# Designing an antibody Fv against the flagellar chaperone FliS

The target is the flagellar secretion chaperone FliS from an unclassified Acidobacteriota bacterium.

Target sequence: MVHASRAAQHYVQTQVRSSSPLELVVMLYDGAIRSVTTALDAMARGDIRTRRDAISKALAIVGELQGTLNMERGGEIAERLDALYTWMTDSIVEATVKQDPKPLEDVRRILDVLRDGWQQIAARPVPEPVA

Starting Fv, with heavy (H:) and light (L:) chains each numbered sequentially: VH: QVQLQQSGADLVRPGASVKLSCTASGFNMADLFMHWVKQRPEQGLEWIGRILPLTGSTKYAPKFQDKATLTADTSSNTAYLQLSSLTSEDTAVYYCGRARSMNSWGQGTTLTVSS VL: DIVMTQSQKLMSTSVGDRVSITCKASQIVNKYLAWYQQKPGQSPKPLIYLASARNTGVPDRFTGSGSGTDFTLTINNVQSDDLADYFCLQDNVLPQTFGAGTKLELK

Predicted complex (target, then binder):
């Protein structure tokens, strides 16, 4: 998933100037990963209420990530993230309808790759401006 | 330079199947939607469906659900449209497009279905 | 399916004119509306996405406007090279759907 890491890097460049938005993105990814993990665990043990609540939360977080994309200024990287978030939403719904954990496992895998990409960008030193 | 290069014109018999290709250069298609569109003079432009090559996930217009199969090969950066059980209604120009708003289109492939 | 209606099938104009081509959606498509130009024997050329954003290389004389259901492509200072068919596309809801097109020709 090298493309997902570069997508995250480019997205940060187009968001201009703030580690606060990047920290919020990583927090949303962590939340989405936890929600999908909770849903998978609940599916395995037949806990319908926990699964439903976790699915609803995962969908809300992916929707928020997608809604914050700058499609006008984010260029190709925003298009790539939009496609992935659309696919994630579709896959979460499919897993629920078919009672099949595989689409959720796939979503978690891609969320992990994207989160690692964002976190690596957040850890990079920012060059000091020449004063 | 972003380009989508489609396979050449094809003449096929009714009842056969055909597989059209769309090869990307200047970008990696893996995590972009790739779309297919049918154009006939009297019918205008019709969206066939889309694929996300990275995952193989597809969505189809209902009209094409039993006619079209979308696949992709990320290693060759190529998307495919397979059309089955061809009839004269499948005679058209077929385009591929990239991204949600189809911000780049292939040159089109003319398919003629004739006995 | 969302029906995209371009009520003007043919528009006659002169070089230098300002022309407005309309597209109406049967349901709200928010800003997910694109415009394309197509000349005979050629593939569609992207002009506008997100209702008003120009694709790369599109001259400033092409502007998109509107939201919700009612959208307009405006061509200022029409050039002879602008004589073509113009189509809208909604990409909000699947299946994506196109308008039937508006042909722009010289008087």
């Amino acid at each position: 998933m090298v493309h997902a890491s570069r997508a995250a890097q480019h997205y940060v460049q187009t968001q201009v100037r703030s580690s606060s938005p990047l920290e919020l993105v990583v927090m949303l990814y962590d939340g989405a990963i936890r929600s999908v993990t909770t849903a998978l665990d609940a599916m395995a043990r037949g806990d319908i209420r926990t699964r439903r609540d976790a699915i609803s939360k995962a969908l809300a977080i992916v929707g928020e990530l997608q809604g914050t994309l700058n499609m006008e200024r984010g260029g190709e990287i925003a298009e790539r993230l939009d496609a992935l978030y659309t696919w994630m939403t579709d896959s979460i719904v499919e897993a629920t309808v078919k009672q099949d954990p595989k689409p959720l496992e796939d979503v978690r895998r891609i969320l992990d790759v994207l989160r690692d990409g964002w976190q690596q960008i957040a850890a990079r030193p920012v060059p000091e401006p020449v004063a | 330079q972003v380009q989508l290069q489609q396979s050449g014109a094809d003449l096929v018999r009714p009842g056969a199947s055909v597989k059209l290709s769309c090869t990307a250069s200047g970008f990696n298609m893996a995590d972009l939607f790739m779309h297919w569109v049918k154009q006939r003079p009297e019918q205008g432009l019709e969206w066939i469906g889309r694929i996300l090559p990275l995952t193989g996930s597809t969505k189809y217009a209902p009209k094409f659900q039993d006619k079209a199969t979308l696949t992709a090969d990320t290693s060759s950066n190529t998307a495919y449209l397979q059309l089955s059980s061809l009839t004269s209604e499948d005679t058209a120009v077929y385009y591929c497009g990239r991204a949600r708003s189809m911000n780049s289109w292939g040159q089109g492939t003319t398919l003629t279905v004739s006995s | 399916d969302i029906v995209m209606t371009q009520s003007q099938k043919l528009m006659s104009t002169s070089v230098g004119d300002r022309v407005s081509i309309t597209c109406k959606a049967s349901q709200i498509v928010n800003k997910y509306l694109a415009w394309y130009q197509q000349k005979p024997g050629q593939s569609p050329k992207p002009l506008i996405y997100l209702a008003s954003a120009r694709n790369t290389g599109v001259p400033d004389r092409f502007t998109g406007s509107g939201s919700g259901t009612d959208f307009t492509l405006t061509i200022n200072n029409v050039q002879s090279d602008d004589l073509a068919d113009y189509f809208c596309l909604q990409d909000n809801v699947l299946p994506q759907t196109f308008g039937a097109g508006t042909k722009l020709e010289l008087k």

All structures and outcomes here are computed predictions, and no binding was measured.

## Round 1: H:R98L and L:L50W

Here's the takeaway for H:R98L with L:L50W: predicted binding deteriorates sharply. The starting design remains the baseline.

H:R98, in CDR-H3, forms a salt bridge with E76 on a target helix. (Target residues carry no prefix.) Leucine has no charge to offer and loses contact. In CDR-L2, L:L50 rests against the target loop residues M71 and E72, whereas tryptophan keeps only M71. A new hydrogen bond from H:N103 to E79 evidently cannot compensate.

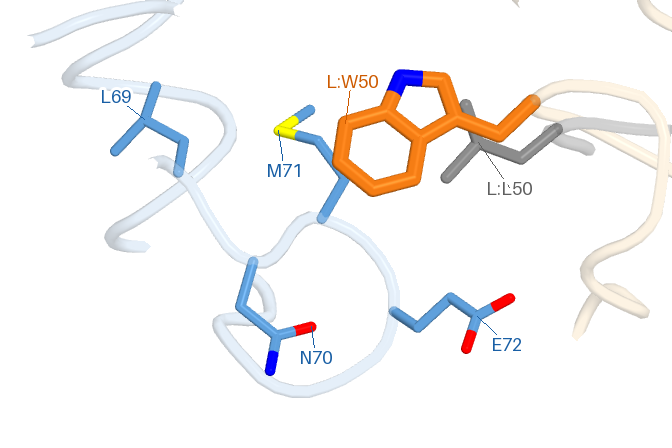
L:L50W beside target residues L69 to E72, with the old side chain gray, the new one orange and the target's residues blue. Only one of the repeated predictions is pictured each time, with dashes for its possible hydrogen bonds; the text follows the consensus of the predictions, so the two can differ.

## Round 2: H:R98G and L:L50T

Against the target, H:R98G with L:L50T is predicted to be a large regression from the baseline, and neither is kept.

Glycine removes the side chain that paired with E76, and the small, polar threonine only grazes E72. Both a larger and a smaller replacement for L:L50 have now lost loop contact, but each came with the loss of H:R98, so the costs cannot be separated.

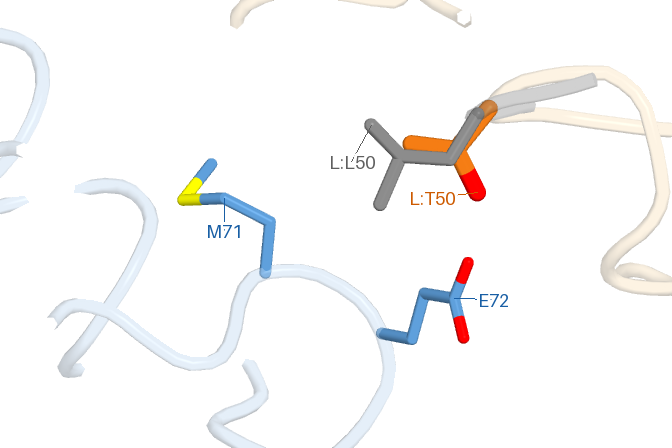
L:L50T beside target residues M71 and E72.

## Round 3: H:N28G and H:D31A

For binding to the target, H:N28G with H:D31A is predicted to be beneficial. This pair enters the baseline.

Both positions lie in CDR-H1. H:N28 hydrogen-bonds to R80 through the backbone, a bond that survives with glycine. H:D31 lies against R80 and L84 and forms a salt bridge with R80, while alanine retains only the packing against R80.

The contacts do not explain the gain. One possibility is that burying aspartate beside the nonpolar L84 costs more in lost hydration than the salt bridge repays.

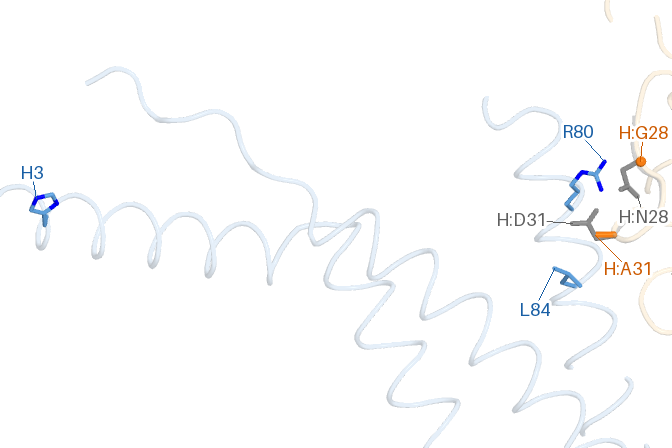
H:D31A and H:N28G near target residues R80 and L84.

## Round 4: H:A31Q, H:S101K and H:N103R

The takeaway for H:A31Q, H:S101K and H:N103R is that modelled binding falls steeply. The round 3 baseline stands.

Glutamine adds a hydrogen bond to R80 and reaches L84. In CDR-H3, H:S101 and H:N103 only brush E79, and positive replacements might seem suited to that glutamate. Yet lysine makes no lasting contact and arginine remains marginal. H:R98 bridges to E79 instead, while L:L50 lets go of M71 and L:A53 of E72. Crowding positive charges into one loop may unsettle the fit.

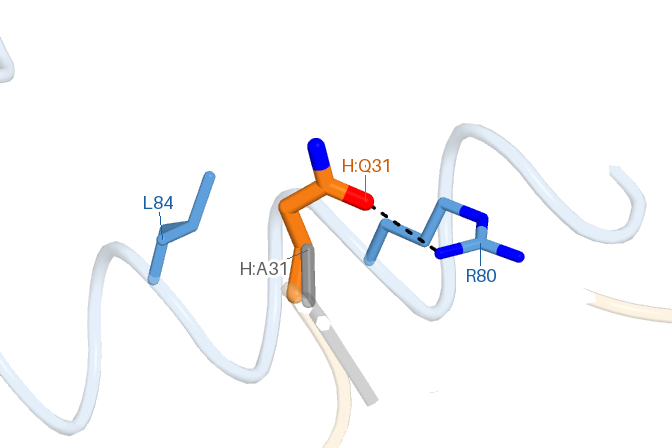
H:A31Q beside target residues R80 and L84.

## Round 5: H:A31Q, H:R100D and L:Y49H

The combination of H:A31Q, H:R100D and L:Y49H registers as a major predicted regression and is discarded.

H:R100, in CDR-H3, forms a salt bridge with D82. Aspartate puts like charges together and loses contact. The framework residue L:Y49, lightly touching M71 and E72 in this baseline, also disengages as histidine. H:Q31 makes a backbone hydrogen bond to R80 and meets L84, but the Fv now binds in a different orientation. The charge reversal is a plausible cause, though it is not isolated.

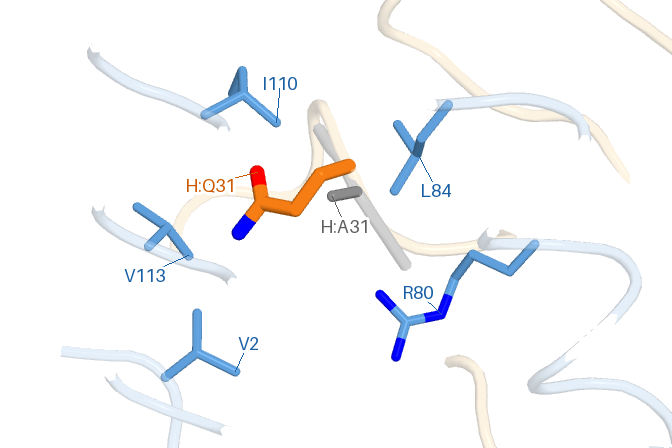
H:A31Q near target residues V2, R80, L84, I110 and V113, with the old binder laid onto the new pose.

## Round 6: H:L32H, H:L52K and H:R98S

For predicted binding, H:L32H, H:L52K and H:R98S together are very harmful. The baseline is unchanged.

The variant cannot be placed reliably on the target, so we reason from what it removes. H:L32 in CDR-H1 nestles against E79 and R80, H:L52 in CDR-H2 covers W87, and H:R98 pairs with E76. Leucine suits both an aromatic ring and the carbon stems of long charged residues, which more polar replacements probably cover less well.

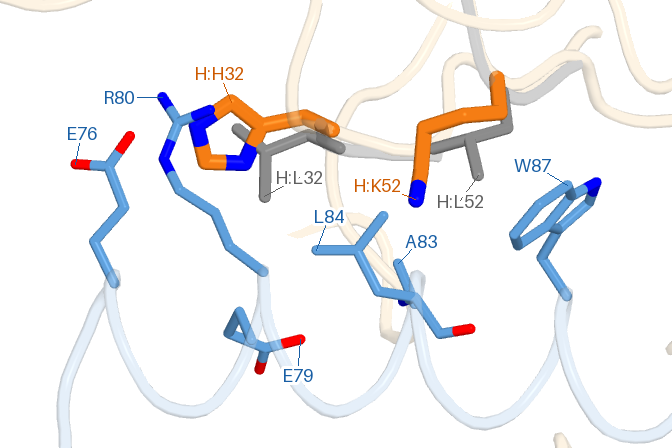
H:L52K and H:L32H laid onto the earlier design's pose, near target residues E76, E79, R80, A83, L84 and W87.

## Round 7: H:A31Q and H:L32I

Here's the takeaway for H:A31Q with H:L32I: computed binding deteriorates. Neither is carried forward.

Glutamine still lies against R80, and isoleucine against E79 and R80. E79 even gains a salt bridge from H:R98 and a hydrogen bond from H:N103, so the contacts leave the decline unexplained. Isoleucine branches closer to the backbone than leucine and may fit less comfortably. Alternatively, glutamine may be at fault, since every variant carrying it has fared worse.

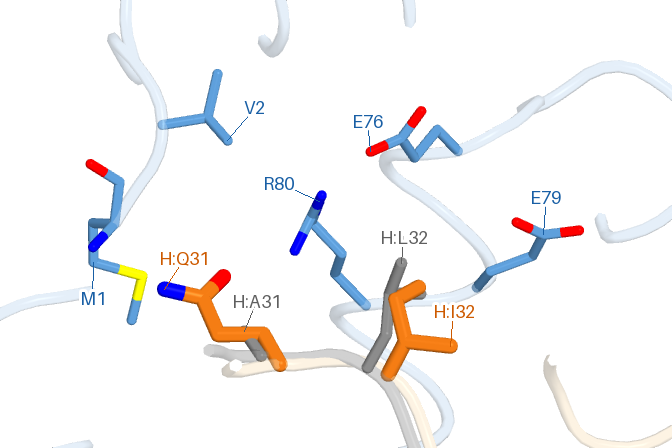
H:L32I and H:A31Q near target residues E76, E79 and R80.

## Round 8: H:R98I and L:S52H

Set against the baseline, H:R98I with L:S52H is a large predicted step backward and is dropped.

In CDR-L2, histidine turns serine's faint contact with E72 into a hydrogen bond, although neighboring L:A53 loses its hold on that residue. Isoleucine gives up the salt bridge to E76. Leucine, glycine, serine and isoleucine at H:98 have all accompanied large predicted losses, with different partner mutations, which suggests that the arginine matters.

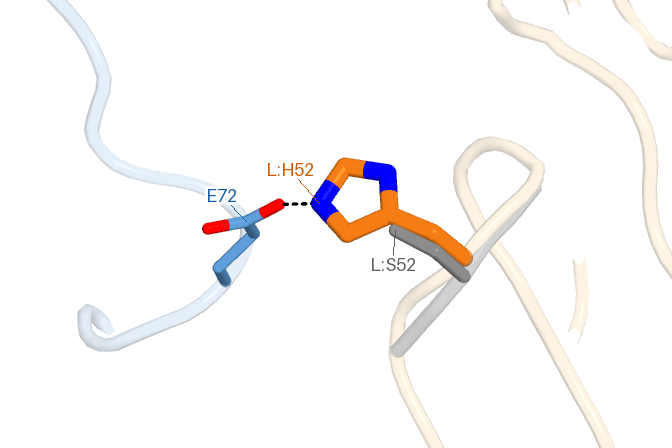
L:S52H beside target residue E72.

## Round 9: H:F27L, H:F33Y and H:A99M

For binding, H:F27L, H:F33Y and H:A99M are predicted to be strongly detrimental. The baseline stays.

In CDR-H1, H:F27 skims E76 and R80, while leucine settles against E76. H:F33 lies over A83 and T86, as does tyrosine. In CDR-H3, methionine touches E79 as lightly as alanine did. These contacts do not account for the loss. The added bulk, or the removal of a phenylalanine that commonly supports CDR-H1, could be responsible.

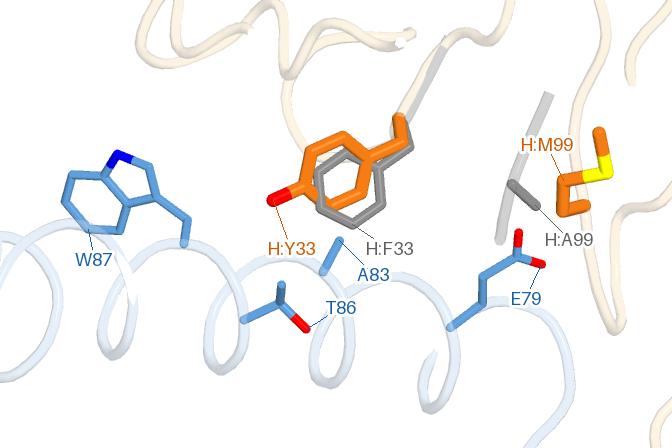
H:F33Y and H:A99M near target residues E79, A83, T86 and W87.

## Round 10: H:F33T and H:S57N

The takeaway for H:F33T with H:S57N is that expected binding drops markedly. Both are rejected.

No dependable complex emerges. H:S57, in CDR-H2, only brushes W87, so the lost phenylalanine is the likelier cause. The short side chains of A83 and T86 leave a shallow surface that a broad ring can cover, and threonine probably cannot span it.

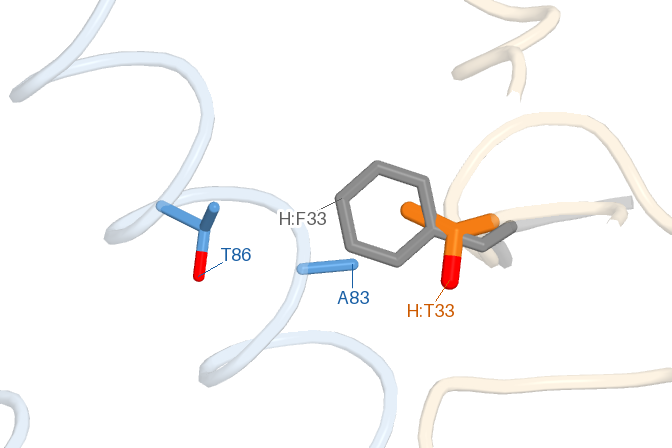
H:F33T with target residues A83 and T86.

## Round 11: H:F27N and H:L52W

Relative to the baseline, H:F27N with H:L52W is predicted to be a severe regression, and neither is retained.

Again the binding mode is uncertain. Tryptophan keeps H:52 hydrophobic but may be too large for the space beside W87. Asparagine replaces a ring at the edge of E76 and R80 with a small polar group, possibly loosening CDR-H1.

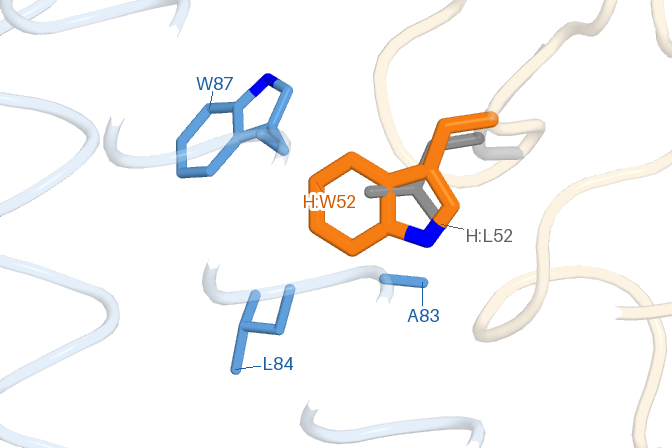
H:L52W with target residues A83, L84 and W87.

## Round 12: H:F33Y and H:L52V

For modelled binding, H:F33Y with H:L52V is highly damaging. The round 3 design remains the baseline.

Tyrosine stays against A83 and hydrogen-bonds to T86. The shorter valine, however, no longer reaches W87 and only grazes A83. H:T55 also loses its hydrogen bond to W87, H:L32 leaves E79, and L:A53 leaves E72. Conservative substitutions can apparently loosen contacts across the whole site.

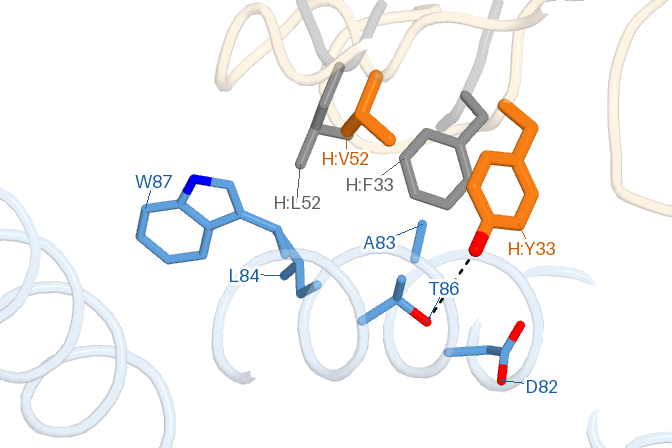
H:F33Y and H:L52V near target residues D82, A83, L84, T86 and W87.

## Round 13: H:G28N, H:A30G and L:Q96L

Here's the takeaway for H:G28N, H:A30G and L:Q96L: predicted binding improves. These mutations join H:D31A in the new baseline.

H:28 returns to asparagine and keeps its backbone hydrogen bond to R80. Nearby in CDR-H1, glycine at H:30 just reaches R80, where alanine had no stable contact. L:96, in CDR-L3, engages the target as neither glutamine nor leucine, so any effect is presumably indirect.

Elsewhere, H:L32 gains contact with E76 and L:Y49 hydrogen-bonds to the E72 backbone, while L:A53 loses E72. The Fv may be seated better, but no single mutation can take the credit.

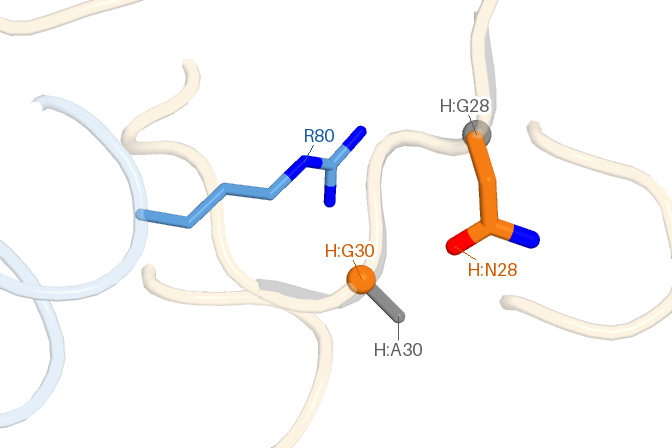
H:G28N and H:A30G beside target residue R80.

## Round 14: H:F33D and H:L52I

Compared with the new baseline, H:F33D with H:L52I is a large predicted setback and is set aside.

The model finds no convincing placement. In the baseline, H:F33 covers A83 and T86, and H:L52 covers A83 and W87. Aspartate would bring a charge onto this largely nonpolar patch, close to the target's D82, while isoleucine changes the shape presented to W87.

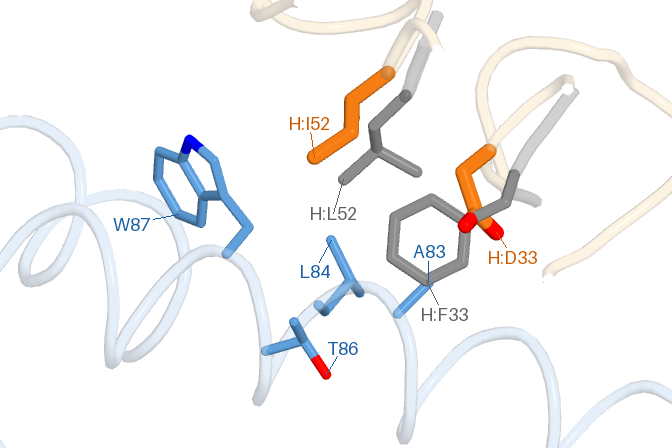
H:L52I and H:F33D laid onto the earlier design's pose, near target residues A83, L84, T86 and W87.

## Round 15: H:F33L and H:T55D

For binding to the target, H:F33L with H:T55D is predicted to be very harmful. The baseline holds.

This complex is also too uncertain to interpret. Leucine is nonpolar but lacks the flat ring that covers A83 and T86. H:T55, in CDR-H2, rests against W87, and aspartate would exchange its methyl group for a charge that prefers water.

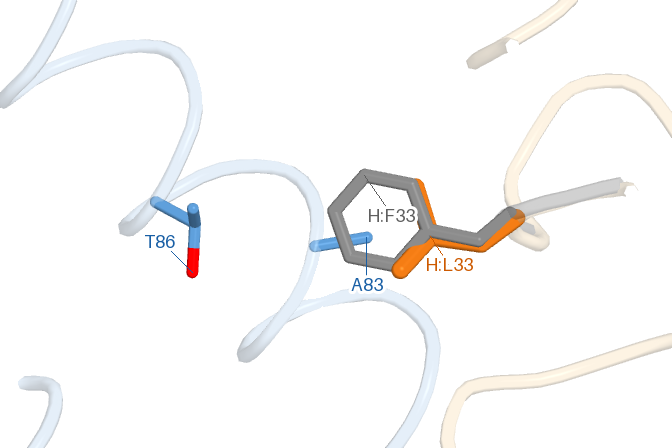
H:F33L laid onto the earlier design's pose, beside target residues A83 and T86.

## Round 16: H:F33L, H:R100D and L:Y49N

The takeaway for H:F33L, H:R100D and L:Y49N is that computed binding deteriorates greatly. None is adopted.

With no trustworthy pose, we again consider what is removed. The ring over A83 and T86 is gone. H:R100, which makes a backbone hydrogen bond to E79 and a salt bridge to D82, becomes an acid facing acids. Asparagine is probably too short to reproduce the bond from L:Y49 to the E72 backbone.

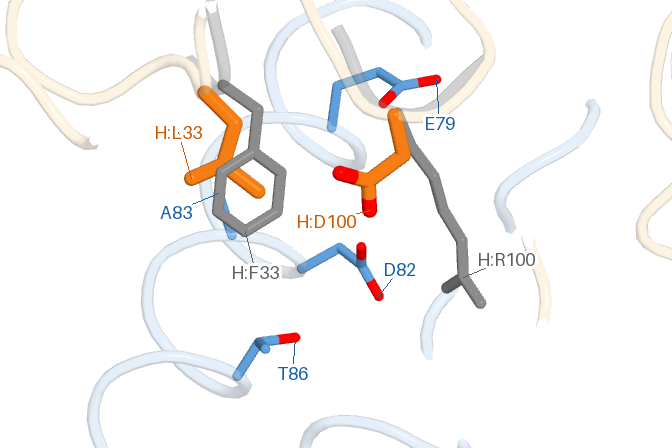
H:R100D and H:F33L laid onto the earlier design's pose, near target residues E79, D82, A83 and T86.

## What this target wants

The best design comes from round 13. It differs from the start by H:A30G, H:D31A and L:Q96L, and is predicted to bind better, with a confidently modelled interface.

Final sequence: VH: QVQLQQSGADLVRPGASVKLSCTASGFNMGALFMHWVKQRPEQGLEWIGRILPLTGSTKYAPKFQDKATLTADTSSNTAYLQLSSLTSEDTAVYYCGRARSMNSWGQGTTLTVSS VL: DIVMTQSQKLMSTSVGDRVSITCKASQIVNKYLAWYQQKPGQSPKPLIYLASARNTGVPDRFTGSGSGTDFTLTINNVQSDDLADYFCLQDNVLPLTFGAGTKLELK

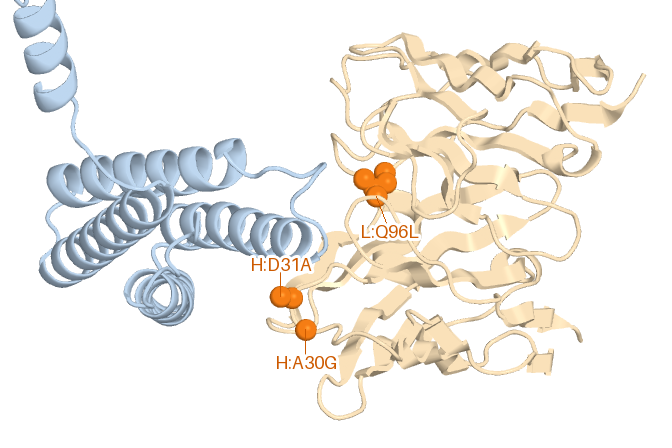
The final complex, with the target pale blue, the binder pale orange and side chains that differ from the start shown as orange spheres.

Because mutations always came in groups, preferences at single positions are inferences. The predictions favor positive side chains facing the helix's acids: H:R98 at E76 and H:R100 at D82. CDR-H2 also supplies a partner for D90, which is H:R50 at the start and H:K59 in the final design.

Between these charges, they favor closely fitted packing: H:L32 against E76, E79 and R80, H:A99 against E79, H:F33 over A83 and T86, and H:L52 and H:T55 against W87. Near R80 and L84, small residues at H:30 and H:31 are preferred, alongside the backbone hydrogen bond from H:28. At the target's loop, L:L50 covers M71 and E72, and L:Y49 bonds to the E72 backbone.

The predictions argue against removing either CDR-H3 arginine, crowding more positive charge beside them, placing glutamine at H:31, or replacing H:F33 or H:L52, even with close relatives. They also warn against trading an established contact for a new hydrogen bond, since several variants gain one and still have weaker predicted binding.